# Mutating a minibinder against a TetR family regulator

The target is a TetR family transcriptional regulator from Bacteroidota.

Target sequence: MKVETKDRILAIGTQIIAQKGYNGIGIQEVLNQVGVPKGSFYHYFKSKEDFGLQVIQKYATDTLNYIESFLTQTQYSPLTRIFNLFSDVQNVYISNNFSEGCLLGNCSNELAGNNYTFSKILEQQFIKMRNIFLICLKEAEEQKEISSGKDLEQLADFIVNSWEGAILRTKVTKDLTPMKSFVAILKTQILI

Starting binder: QDSLDPSFYVIFLFRLIRRLLQIRRLRKKNGGDSGDDDDDDEKLKKAIEWAKIMMEVYFEQRQ

All structures and outcomes here are computational predictions, not measurements.

## 1. L4R/W50H/I53V

Problem: True or false: compared with the starting binder, L4R/W50H/I53V changes predicted binding very little.

Solution: False; predicted binding deteriorates. On the binder's second helix, W50 lies against target D7, L10, A11 and K58. The smaller histidine keeps only K58 of these and adds a hydrogen bond to target D62, probably a poor trade. Binder position 4 stays unengaged, and V53 retains its contacts. The starting binder remains the parent.

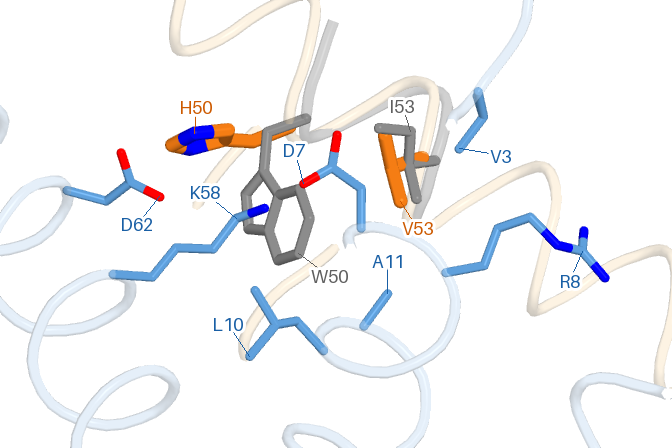
W50H/I53V near target D7, K58 and D62, with old side chains gray, new ones orange and target residues blue. These views use one predicted model apiece and draw its polar contacts as dashes; the description keeps to bonds found in a majority of the models.

## 2. K46R/I53V

Problem: With K46R/I53V, is the binder expected to hold the target any differently?

Solution: Not really, so the parent stays. Binder position 46 has no stable contact either way. Valine reaches target V3 and D7 as I53 does, suggesting that isoleucine's extra carbon is dispensable.

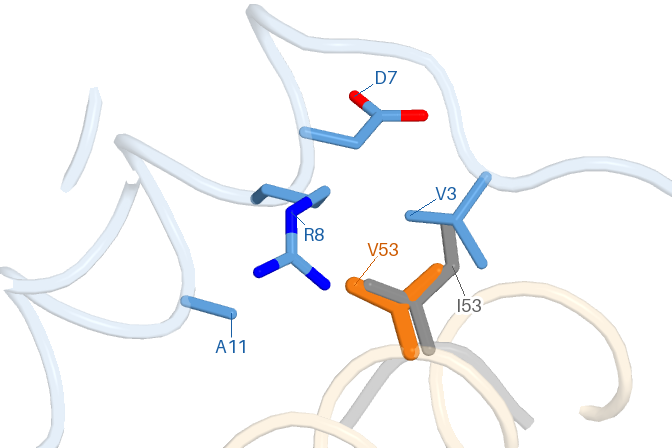
I53V beside target V3 and D7.

## 3. F8V/R19N

Problem: Explain briefly how F8V/R19N changes predicted binding.

Solution: It boosts predicted binding. On the binder's first helix, V8 gives up target Y59 and V92 but keeps Y93, N96 and E100. Binder N19 hydrogen-bonds to target S69, whose backbone the arginine bonded, while binder R15 gains packing against target Y66 and D88. Shorter side chains may seat the helix better, though neither mutation is tested alone. This variant becomes the parent.

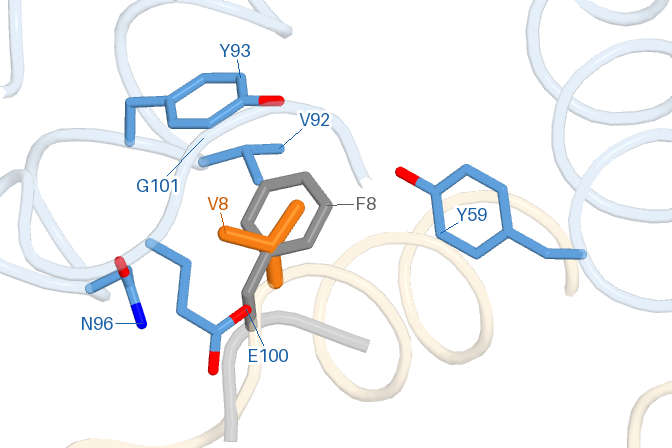
F8V among target Y59, V92, Y93, N96 and E100.

## 4. R18Y/K43N

Problem: True or false: R18Y/K43N leaves modelled binding close to the parent's.

Solution: False; modelled binding weakens. In the parent, binder R18 and K43 form salt bridges with target D88 and E68, respectively. Neither neutral replacement holds a contact, so lost charge pairing is the likely cause. The parent stays.

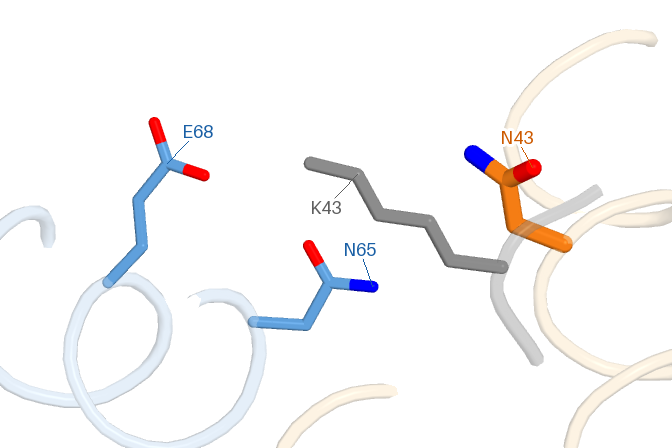
K43N near target N65 and E68.

## 5. D5S/L16F/W50I

Problem: If we swap in D5S/L16F/W50I, does the predicted grip change?

Solution: Yes, it is predicted to loosen. Binder S5 preserves the hydrogen bond to target N97, and F16 adds contact with target S69. However, I50 touches only target K58. Shrinking the broad tryptophan again looks costly, although the other mutations may contribute. The parent is kept.

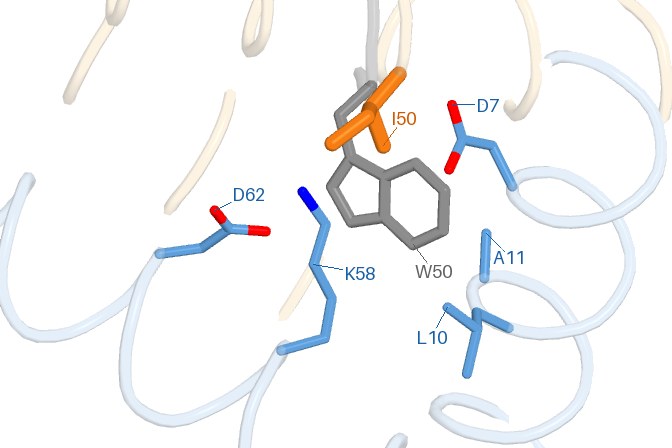
W50I near target D7, L10, A11 and K58.

## 6. L13F/E60P

Problem: What does L13F/E60P do to computed binding?

Solution: It leaves computed binding about as is. Binder F13 meets target D62 just as leucine does. Proline removes binder E60's salt bridge to target R8, so that bridge is perhaps minor, or offset by new packing from binder F12. Neither mutation is carried forward.

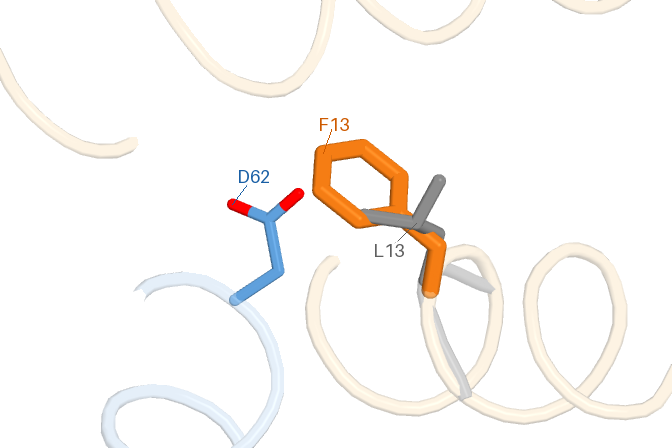
L13F beside target D62.

## 7. I23Y/V57F

Problem: True or false: I23Y/V57F has little effect on predicted binding.

Solution: False; predicted binding declines. Binder V57 rests on target A11 and I12. Phenylalanine keeps I12 but trades A11 for the polar Q15 and Q33, and binder Q61 loses its hydrogen bond to target Q33. The ring may be too bulky here. Binder Y23 also loses a glancing contact with target S69. The parent stays.

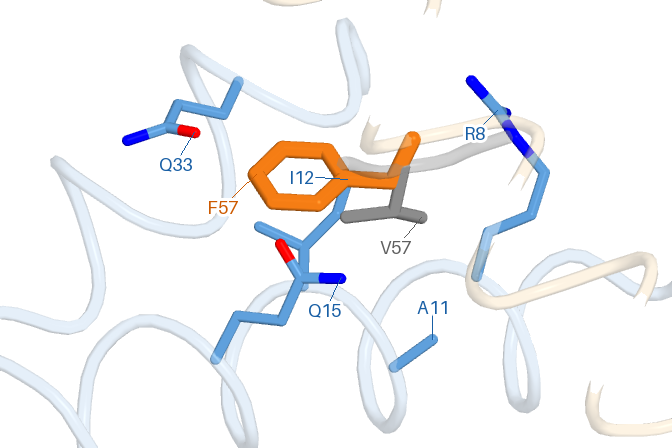
V57F among target A11, I12, Q15 and Q33.

## 8. F12V/N19Y/M54S

Problem: Is F12V/N19Y/M54S expected to alter the binder's hold?

Solution: Yes, the expected hold is weaker. Binder V12 keeps target Y66 but no longer reaches V89, V92 or Y93. Y19 lacks the hydrogen bond to target S69, and S54 loses packing against target A11. Any of these losses could matter. The parent is unchanged.

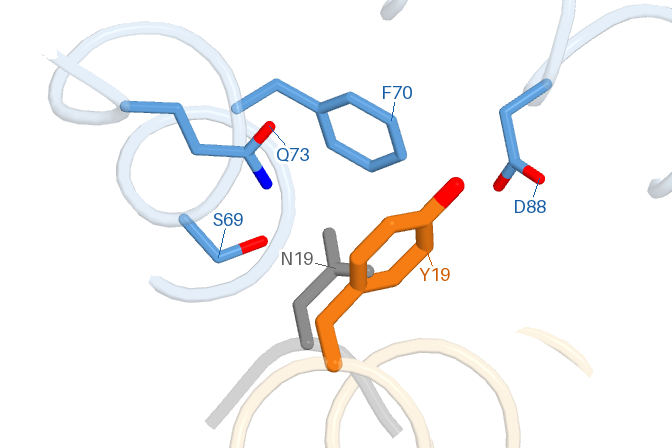
N19Y near target S69 and F70.

## 9. I11T/R18N/I53R

Problem: Describe how I11T/R18N/I53R affects predicted binding.

Solution: It erodes predicted binding severely. The variant cannot be placed reliably, so only the parent's contacts offer clues. There, binder I11 lies against target V92, S95 and N96, R18 pairs with target D88, and I53 touches target D7. Losing nonpolar surface and a salt bridge together may be too much. The parent stays.

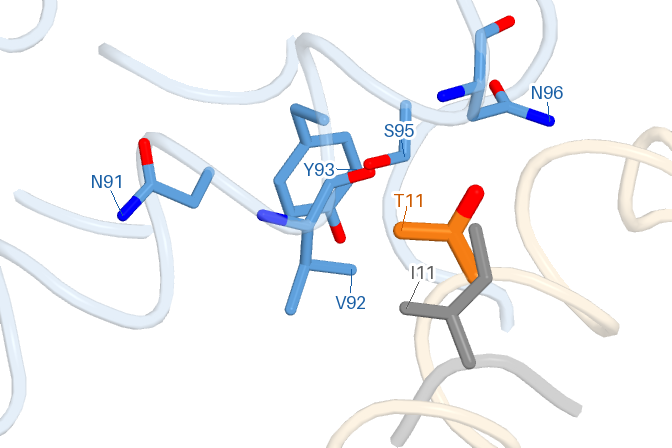
I11T laid onto the parent's pose, near target V92, S95 and N96.

## 10. Y9F/F12L/Y58R

Problem: True or false: Y9F/F12L/Y58R changes modelled binding very little.

Solution: True, and the parent stays. Without the hydroxyl, binder F9 loses hydrogen bonds to target D62 and the K58 backbone, but gains packing against target Q15 and A18. L12 retains target Y66 and V92, while position 58 still only grazes target Q15. New hydrogen bonds from binder S7 and W50 may help balance the losses.

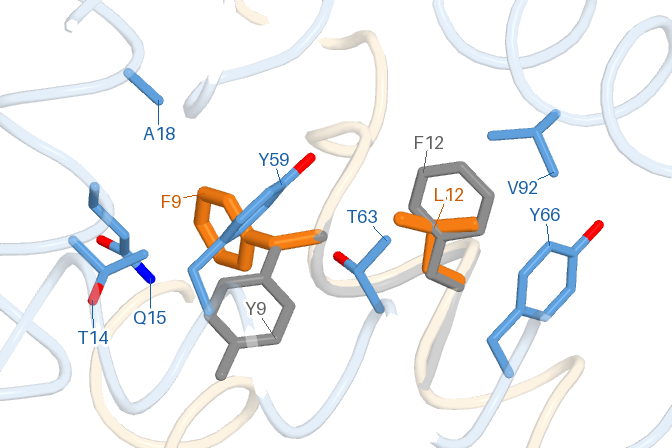
Y9F/F12L among target T14, Q15, A18, Y66 and V92.

## 11. R15K/L16I/N19A

Problem: With R15K/L16I/N19A, does the modelled binder hold on any differently?

Solution: Yes, its modelled hold weakens. Binder K15 preserves the salt bridge to target D88, and I16 keeps target N65 and Y66. A19, however, loses the hydrogen bond to target S69 and contact with F70, while binder R18 loses its own bridge to target D88. These losses plausibly explain the decline. The parent is kept.

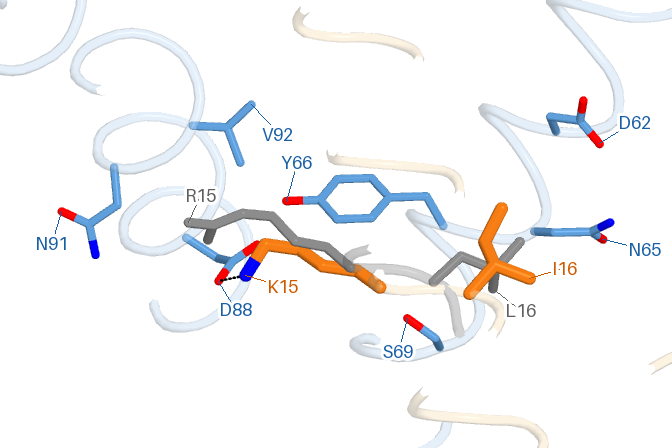
R15K/L16I near target N65, Y66, D88 and V92.

## 12. R15Y/M54D

Problem: Explain briefly what R15Y/M54D does to computed binding.

Solution: Computed binding falls sharply. No trustworthy bound structure emerges, so the cause is uncertain. Tyrosine cannot reproduce binder R15's salt bridge to target D88, and aspartate puts a charge where binder M54 meets the nonpolar target A11. The parent stays.

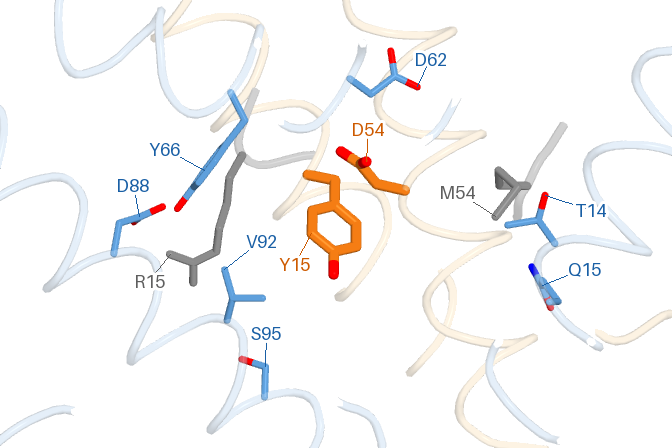
R15Y/M54D laid onto the parent's pose, near target Q15, Y66 and D88.

## 13. Y9E/N19R/L26F

Problem: True or false: Y9E/N19R/L26F is predicted to bind much like the parent.

Solution: False; predicted binding deteriorates. Binder E9 brings a negative charge close to target D62, probably replacing a hydrogen bond with repulsion. R19 returns to bonding the backbone of target S69, and F26 makes fuller contact with target Q75. None of the mutations is kept.

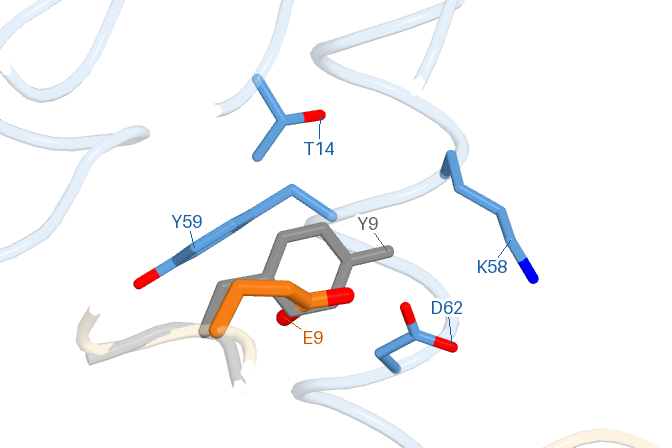
Y9E beside target T14, K58, Y59 and D62.

## 14. D5P/I11L/I23Q

Problem: If we swap in D5P/I11L/I23Q, does the predicted hold change?

Solution: Yes, the binder is predicted to hold on better. Binder Q23 hydrogen-bonds to target Q75, whereas isoleucine only brushes target S69. P5 loses a hydrogen bond to target N97 but stays against N96 and N97, and may stiffen the binder's loop. L11 keeps target V92 and S95 while releasing N96. The three effects cannot be separated. This variant becomes the parent.

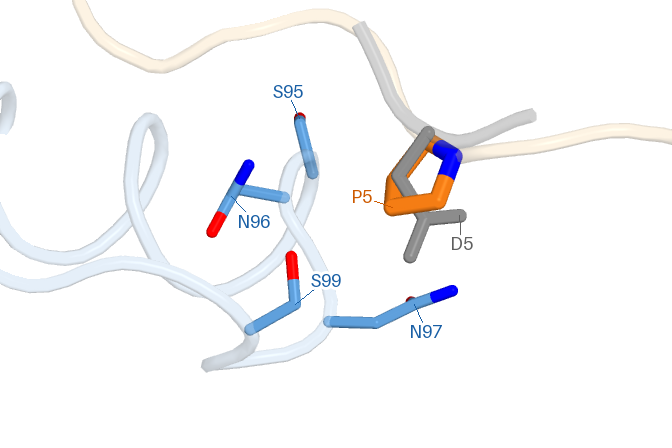
D5P beside target N96 and N97.

## 15. F12I/K46R/I53V

Problem: How does F12I/K46R/I53V affect modelled binding?

Solution: Modelled binding stays about level. Binder I12 keeps target Y66 but loses V89 and V92, suggesting that a ring is not essential here. R46 remains unengaged, and V53 still meets target V3 and D7. The parent stays.

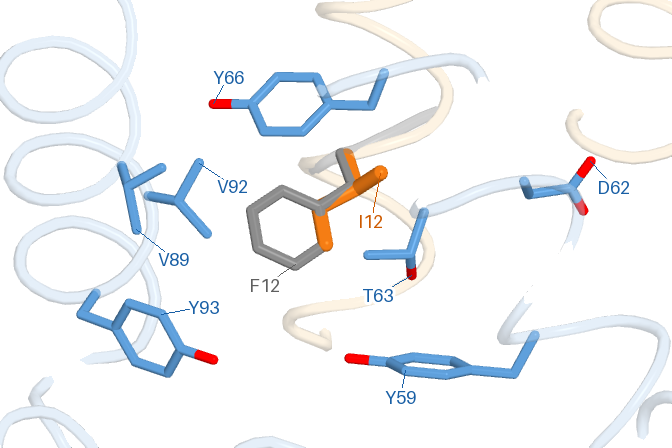
F12I near target Y66, V89 and V92.

## What this target wants from a binder

The best design combines F8V/R19N with D5P/I11L/I23Q. Its interface is confidently modelled, and its predicted binding is far better than the starting binder's.

Final binder: QDSLPPSVYVLFLFRLIRNLLQQRRLRKKNGGDSGDDDDDDEKLKKAIEWAKIMMEVYFEQRQ

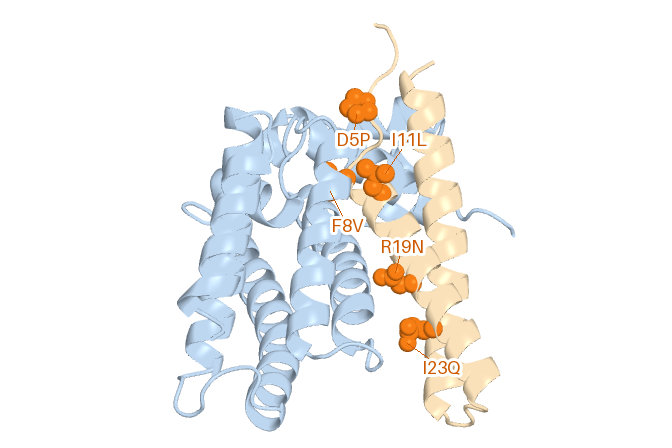
The final complex, with the target pale blue, the binder pale orange and side chains that differ from the start as orange spheres.

Along the binder's first helix, the predictions favor nonpolar side chains at 8, 11, 12 and 16, covering the surface around target Y66 and V92. They also favor an aromatic ring at 9 and positive charges at 15 and 18 facing target D88. Amides at binder 19 and 23 supply hydrogen bonds to target S69 and Q75, and proline suits loop position 5.

On the second helix, they favor the broad W50 ring, nonpolar M54 and compact V57 around target A11, with K43 facing target E68. Either isoleucine or valine serves at 53.

The predictions argue against acidic residues at binder 9 or 54, neutral replacements at 15, 18 or 43, a smaller residue at 50 and a bulky one at 57. Because every variant combines mutations, these single-position preferences remain inferences.